# Fitting a minibinder around a phenylalanine on a DUF5615 protein

A phenylalanine sits on a helix of our target, a DUF5615 domain-containing protein from unclassified Bacteroidota. Around it lie lysines, a glutamate and neighboring strands with both hydrophobic and charged side chains. A 92-residue minibinder lays its second helix and the following loop across this site.

Target sequence: MKFLIDVCLGVLIEKKLSESFNYDFKNIRDIDSQMEDTNILKIAYNEKRIIITSDKDFGELIFKNKMKHHGILLLKFDDLPFNNRVDAIINILKNYNKYLDNNFCVYHNNKLRIKKL

Starting binder: SEVEEARRAIRRIERDIERATRLIERAERRGGEDAERLLDEARSVVAAGLLEYFIYLHPPDGEIENDELTEDDRRDIRRVRRRLDRLSRILN

Backbone model:
């Protein structure tokens, strides 16, 4: 599986994911930490990557413009301690990865919501 | 609480609906290039409302609605969804 990690998740999460999985992770931070969301979507689509982000503005762009994607995971978990946020992402990528492909997914209140777009 | 989050989301969406409605009415009065700019802003406002609905009000994948929601809450959830859908149809 291929992923594109948004800057908002932070360097510690980026490291923990690369240590926990053998997936192909690309970090926006390594390309351009100031990249606009539309360009992030284009890169992810062209490279067939699932986007992982905590920025809901990303979701608004999808609902407004219906831009193509191969999957988006929006994490609404800022209310959780850091270790719990890490554990939530690891659990999703380990046990629920098949639901992410080509879907818009939101994690909030310990629940995963899945929308086929 | 999850119920209080839902009620706060309903209020935010109601404000989005009101703002989008005002933008559409203003666009109808103005016409021309000003109208398109106002309608594009209204599309953004409706998109934000639809996202809020999906995050806080849409049931998780196949689950039954939260039993702690009142019938008034359930009516409000249905109403804001219908109003968002209507605005989306007008704008798109």
């Amino acid at each position: 599986m291929k992923f594109l990690i948004d800057v908002c998740l932070g360097v510690l999460i980026e490291k923990k994911l690369s240590e926990s999985f053998n997936y192909d992770f690309k970090n926006i931070r390594d390309i351009d930490s100031q990249m606009e969301d539309t360009n992030i979507l284009k890169i992810a689509y062209n490279e067939k990557r699932i986007i992982i982000t905590s920025d809901k503005d990303f979701g608004e762009l999808i609902f407004k413009n219906k831009m193509k994607h191969h999957g988006i995971l929006l994490l609404k978990f800022d209310d959780l301690p850091f270790n719990n946020r890490v554990d939530a992402i690891i659990n999703i990528l380990k046990n629920y990865n098949k639901y992410l492909d080509n879907n818009f997914c939101v994690y909030h209140n310990n629940k995963l919501r899945i929308k086929k777009l | 609480s999850e119920v209080e989050e839902a009620r706060r989301a309903i209020r935010r969406i109601e404000r989005d609906i009101e703002r989008a409605t005002r933008l559409i009415e203003r666009a109808e009065r103005r016409g021309g290039e000003d109208a398109e700019r106002l309608l594009d802003e209204a599309r953004s406002v409706v998109a934000a409302g639809l996202l809020e609905y999906f995050i806080y009000l849409h049931p998780p994948d196949g689950e039954i609605e939260n039993d702690e929601l009142t019938e008034d809450d359930r009516r409000d959830i249905r109403r804001v969804r219908r109003r968002l859908d209507r605005l989306s149809r007008i704008l798109n």

The structures and binding effects described here may be plausible, but all are computed rather than measured. Every mutation is in the binder, and each mutant is compared with the reference, the best design up to that point.

## The second helix and the target's Phe63 and Lys64

The first mutant, p.Leu51Ile, changes a leucine that packs against the target's Lys56, Gly59, Glu60, Phe63 and Phe104. Predicted affinity increases, and this becomes the reference. Isoleucine keeps Lys56, Gly59 and Phe63 but leaves the other two, while binder Ser44 gains a hydrogen bond to target Glu60. The branched side chain may seat the helix a little differently, though the contacts offer no clear explanation.

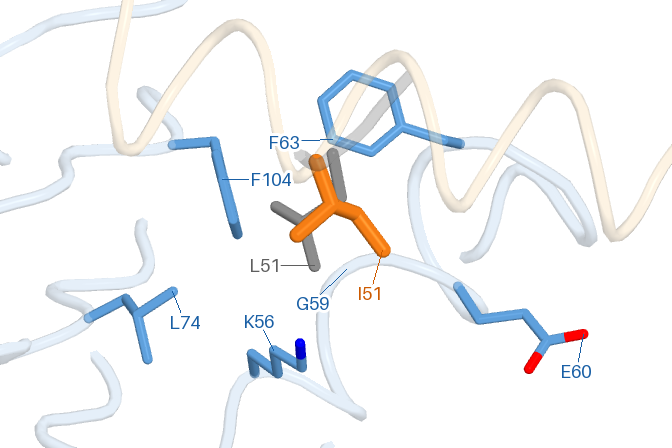
The p.Leu51Ile mutation, with the old side chain in gray, the new one in orange, and target residues including Lys56, Gly59 and Phe63 in blue. Dashes in these pictures mark polar contacts in a single prediction; the text goes by what most predictions agree on, which may be fewer bonds.

Earlier in the helix, p.Asp40Glu lengthens an acid that forms a salt bridge with target Lys64. The calculation disfavors it. Glutamate keeps the bridge and adds packing on the lysine, so no lost contact accounts for this. Possibly the longer, more flexible chain costs more to hold in place.

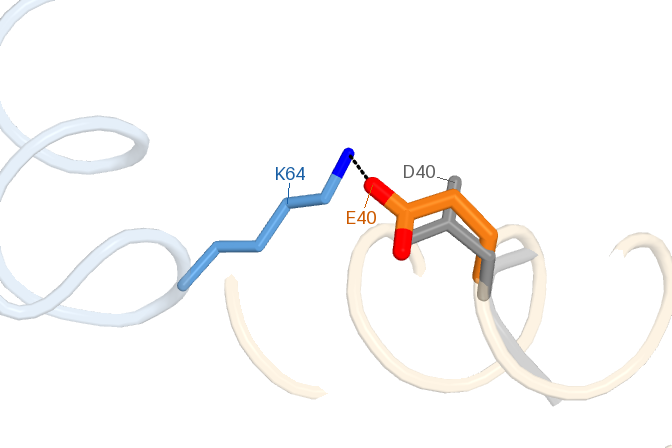
The p.Asp40Glu mutation beside target Lys64.

With p.Leu50Ala, a leucine resting on target Phe63 shrinks to a methyl group. Predicted binding is weaker. Alanine hardly reaches the ring, and binder Phe54 also leaves it in favor of the target's strands. Poorer hydrophobic cover for Phe63 is the likely cost.

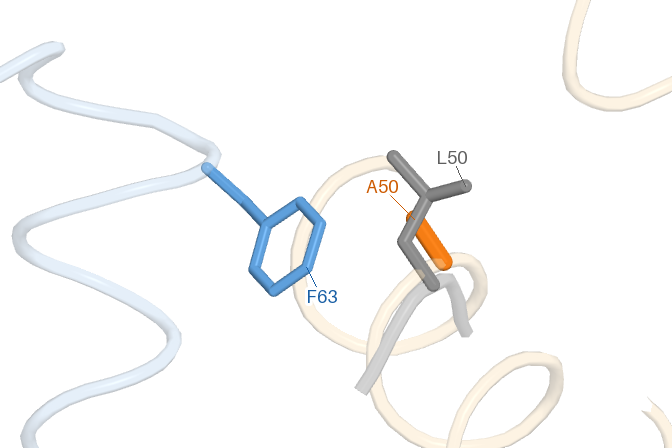
The p.Leu50Ala mutation beside target Phe63.

## The helix end and the loop

Next, p.Tyr56Arg and p.Asp61Pro come together. The tyrosine lies against target His108, while the aspartate touches target Ile114 and pairs with Lys116. Predicted affinity decreases sharply, and the model finds no reliable placement for the binder. Arginine brings positive charge to an already basic region and proline restricts the loop's backbone, so either could be responsible.

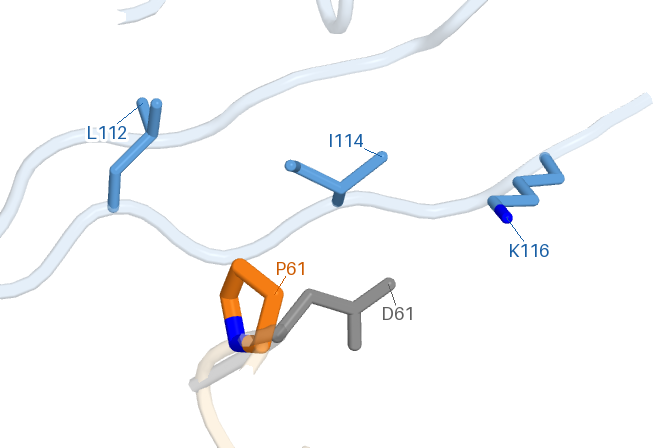
The p.Asp61Pro mutation near target Leu112, Ile114 and Lys116.

Another mutant combines p.Phe54Tyr, at a ring contacting target Phe63 and Lys115, with p.Glu68Asp, at a loop residue with no lasting target contact. The pair is favored by the calculation, and both enter the reference. Tyrosine keeps the same partners, and Asp68 stays off the interface. A hydroxyl may suit the polar surroundings of Lys115, but the contacts neither explain the gain nor assign it to one mutation.

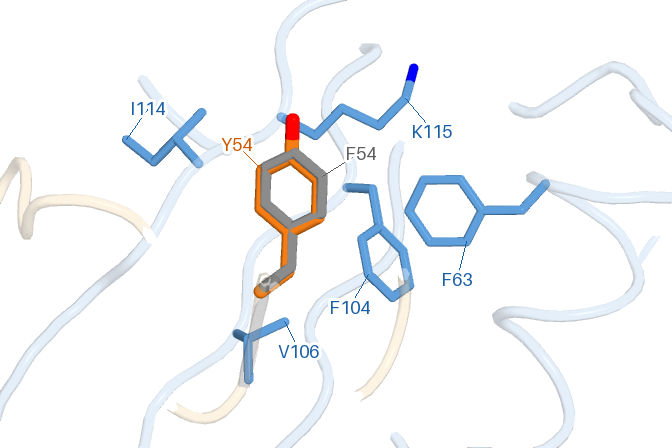
The p.Phe54Tyr mutation among target Phe63, Phe104, Val106, Ile114 and Lys115.

## The middle of the second helix

The mutation p.Ile51Gly removes the side chain that meets target Lys56, Gly59 and Phe63. Predicted binding is much weaker, with no dependable bound structure. Glycine probably leaves a gap at the heart of the interface, and it also tends to destabilize helices.

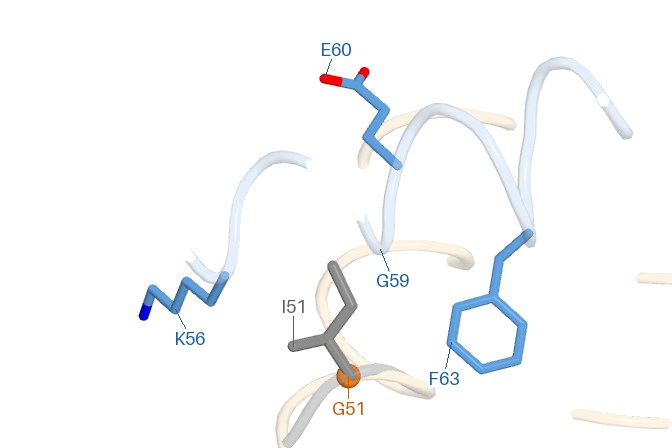
The p.Ile51Gly mutant laid onto the reference pose, near target Lys56, Gly59, Glu60 and Phe63.

At the same spot, p.Ile51Met swaps the branched side chain for a longer, flexible one. Predicted affinity is about unchanged, so isoleucine stays. Methionine keeps the existing partners and reaches target Leu74 and Phe104. The site seems to accept different hydrophobic shapes without rewarding extra reach.

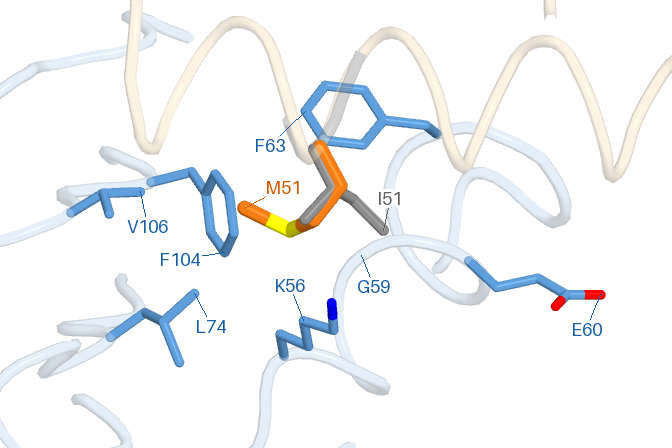
The p.Ile51Met mutation among target Lys56, Gly59, Phe63, Leu74 and Phe104.

## Around the rim

In the mutant carrying p.Arg43Gln and p.Glu63Ser, the arginine originally lies along target Lys64, and the loop glutamate has no stable partner. The calculation shows no real preference, and neither is kept. Glutamine still packs on Lys64, and serine only grazes target Tyr96. The contact at position 43 apparently does not need a positive charge.

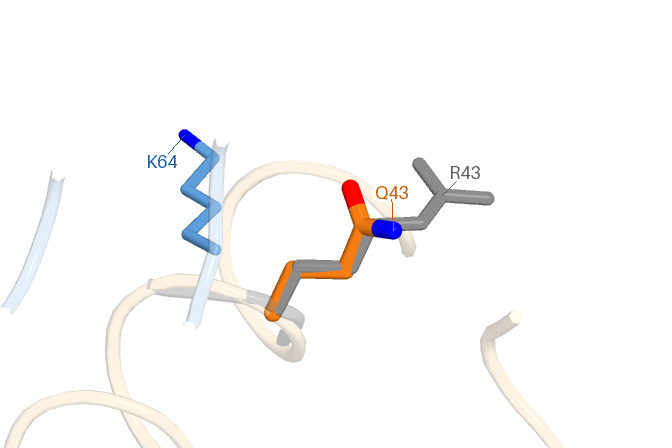
The p.Arg43Gln mutation beside target Lys64.

Then p.Asp40Ala replaces the acid paired with target Lys64, while p.Ser88Ala alters a third-helix residue that brushes target Lys66. This mutant is strongly disfavored by the calculation. Ala40 scarcely meets the lysine, and Ala88 has no persistent contact. The missing salt bridge is the likelier cause, although the two mutations are not separated.

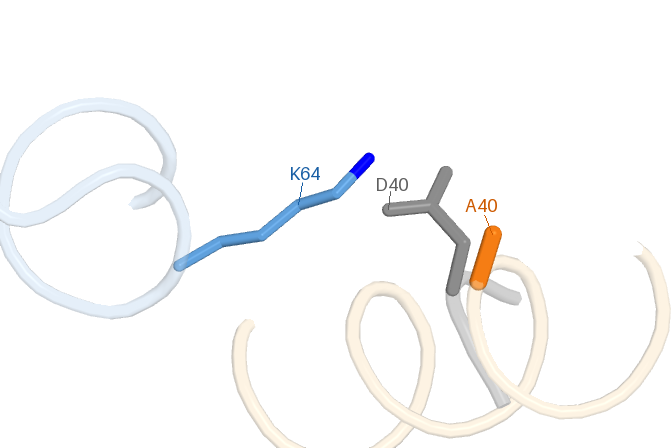
The p.Asp40Ala mutation beside target Lys64.

The mutation p.Glu4Arg, at a first-helix position with no regular target contact, is paired with p.Asp61Glu. That aspartate packs on target Ile114 and makes a backbone-to-backbone hydrogen bond with Leu112. Predicted binding is stronger, and the reference takes both. Glu61 retains these contacts and extends to target Tyr99, while binder Tyr54 now touches Ile114. Its extra length may help cover this patch, but Arg4, though off the interface, could contribute through charge or helix stability.

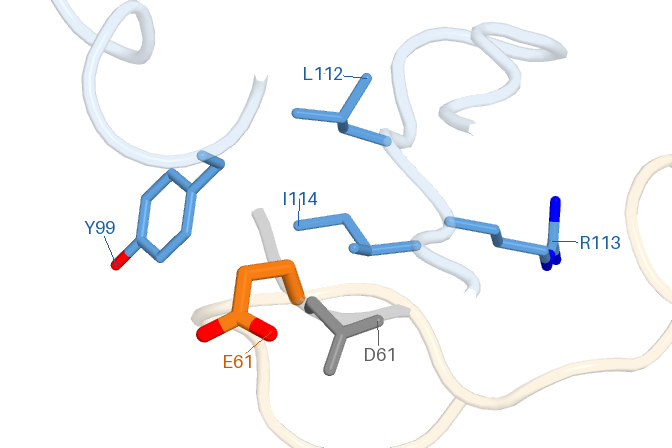
The p.Asp61Glu mutation near target Tyr99, Leu112, Arg113 and Ile114.

## Facing the target's helix

Binder Glu2 packs on target Asn109 and forms a salt bridge with Lys111, while Ala47 sits against target Glu60, Phe63 and Lys64. With p.Glu2Gln and p.Ala47Val, predicted affinity decreases greatly. Gln2 offers Lys111 only a hydrogen bond. Val47 keeps its neighbors, but binder Leu50 and Ile51 both lose Phe63. Valine may wedge the helices apart, and the lost charge pair may add to the cost.

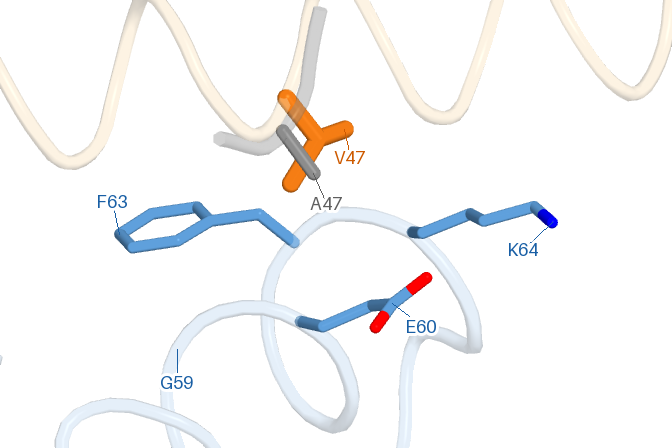
The p.Ala47Val mutation against target Gly59, Glu60, Phe63 and Lys64.

The mutations p.Ser44Asp and p.Ile51Asp replace a serine hydrogen-bonded to target Glu60 and Lys64, and the isoleucine touching Lys56, Gly59 and Phe63. The calculation heavily disfavors this mutant and cannot settle on a bound arrangement. Asp44 would face another acid in Glu60, and Asp51 would bury a charge in hydrophobic packing. Either could be enough.

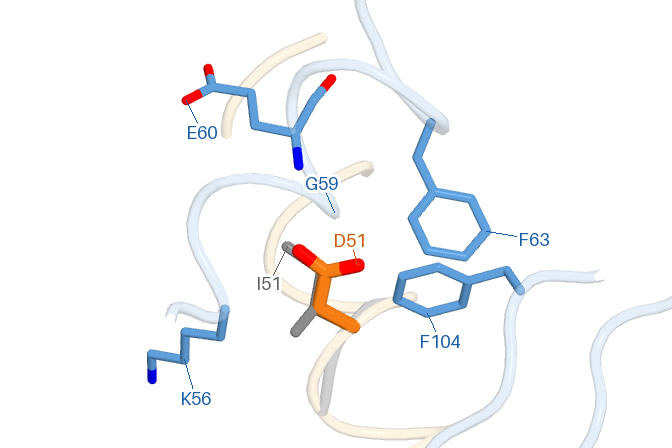
The p.Ile51Asp mutation laid onto the reference pose, near target Lys56, Gly59, Glu60, Phe63 and Phe104.

## Along the target's strands

Tyr54 spans the target's Phe63, Ile114 and Lys115, and p.Tyr54Met trades its ring for a flexible chain. Predicted binding becomes weaker. Methionine gives up Ile114 and picks up Phe104, Val106 and Arg113, while hydrogen bonds from binder Glu5 to target His108 and binder Tyr56 to target Arg113 disappear. A flat, rigid ring may hold the helix in better register.

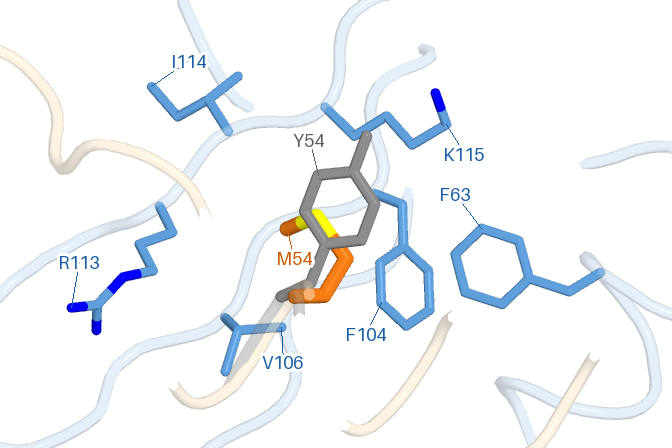
The p.Tyr54Met mutation among target Phe63, Phe104, Val106, Arg113, Ile114 and Lys115.

In the loop, p.Pro60Ile replaces a proline resting on target Lys111, and p.Glu61Asp shortens the glutamate that meets Tyr99, Leu112 and Ile114. Predicted affinity decreases steeply, and no trustworthy complex emerges. Earlier references docked with Asp61, so suspicion falls mainly on losing the proline, which may shape the loop.

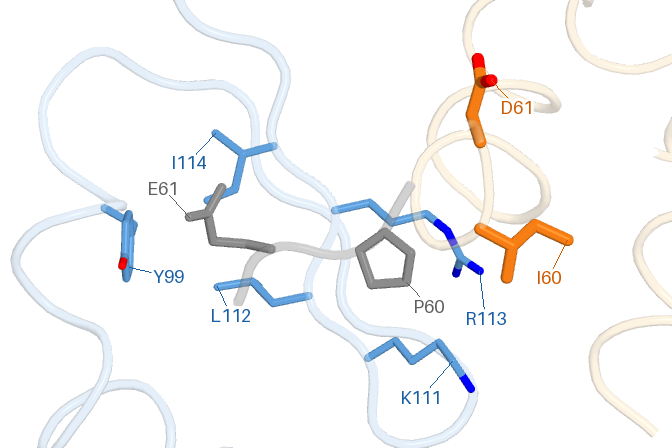
The p.Pro60Ile and p.Glu61Asp mutant laid onto the reference pose, near target Tyr99, Lys111, Leu112 and Ile114.

The mutation p.Tyr56Ile changes a residue that packs on target His108 and makes a backbone hydrogen bond to Arg113. Predicted binding is far weaker. The hydrogen bond survives, but the His108 contact goes, and binder Ile51 and Tyr54 lose target Lys56 and Ile114, respectively. An aromatic ring against the histidine appears to steady the helix end, which would also fit the earlier mutant containing Arg56.

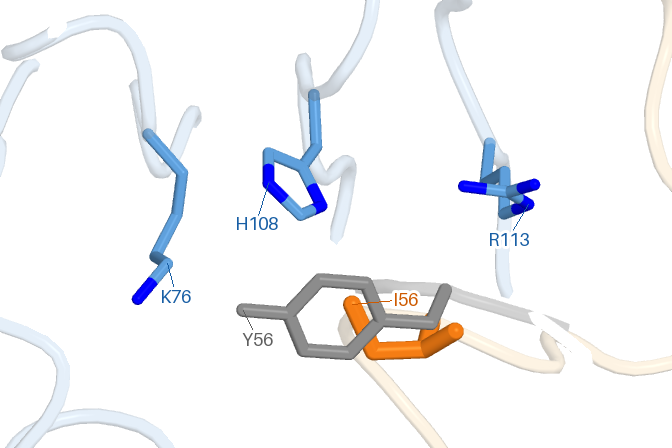
The p.Tyr56Ile mutation near target Lys76, His108 and Arg113.

With p.Tyr54Asn, the ring between target Phe63, Ile114 and Lys115 gives way to a short amide. The mutant is strongly disfavored by the calculation, and its position on the target is uncertain. Asparagine probably lacks the hydrophobic bulk that methionine still partly supplies.

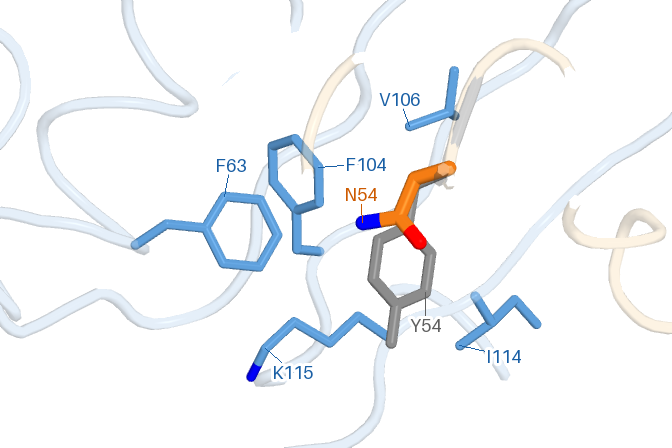
The p.Tyr54Asn mutant laid onto the reference pose, near target Phe63, Phe104, Val106, Ile114 and Lys115.

Binder Glu5 hydrogen-bonds to target His108 and Asn109, and Leu50 covers Phe63. Changing them with p.Glu5Lys and p.Leu50Phe leaves predicted affinity essentially level, and the reference stands. Lys5 finds no steady partner, Phe50 stays on Phe63, and binder Glu2 and Ile55 gain hydrogen bonds to Asn109 and His108, respectively. Both mutations may be tolerated, or a gain may offset a loss.

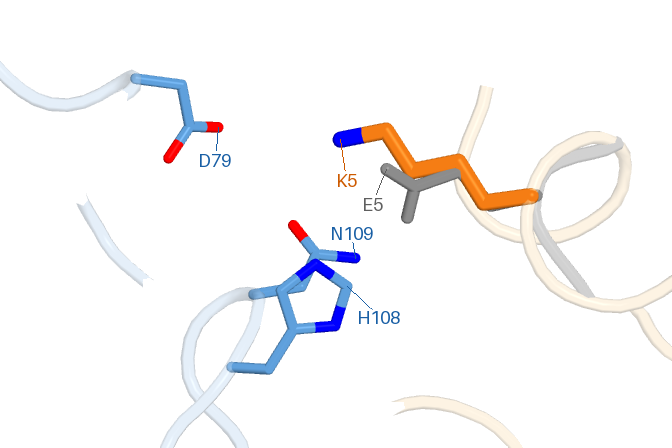
The p.Glu5Lys mutation near target Asp79, His108 and Asn109.

## What the target wants from a binder

The best design carries p.Glu4Arg, p.Leu51Ile, p.Phe54Tyr, p.Asp61Glu and p.Glu68Asp. Its predicted binding is much stronger than that of the starting binder, and its interface is modelled with confidence.

Final binder: SEVREARRAIRRIERDIERATRLIERAERRGGEDAERLLDEARSVVAAGLIEYYIYLHPPEGEIENDDLTEDDRRDIRRVRRRLDRLSRILN

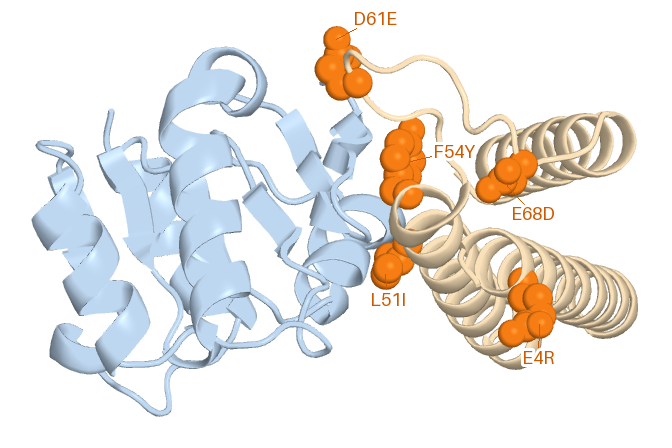
The final complex, with the target in pale blue, the binder in pale orange, and side chains that differ from the start as orange spheres.

The predictions favor hydrophobic cover around target Phe63: a sizable side chain at binder position 50, isoleucine or methionine at 51, and an aromatic ring at 54. They also favor tyrosine at 56 against target His108, and aspartate over glutamate at 40, opposite Lys64.

Evidence from paired mutations is less certain. It supports alanine at 47, serine at 44, an acid at 2 for target Lys111, and a loop with proline at 60 and glutamate at 61. Positions 5 and 43 look more forgiving.

The calculations argue against stripping side chains at 50 or 51, placing small polar or charged residues in the hydrophobic center, and giving up the rings at 54 and 56. They also caution against choosing a side chain simply because it touches more of the target, since methionine does so at both 51 and 54 with no predicted gain.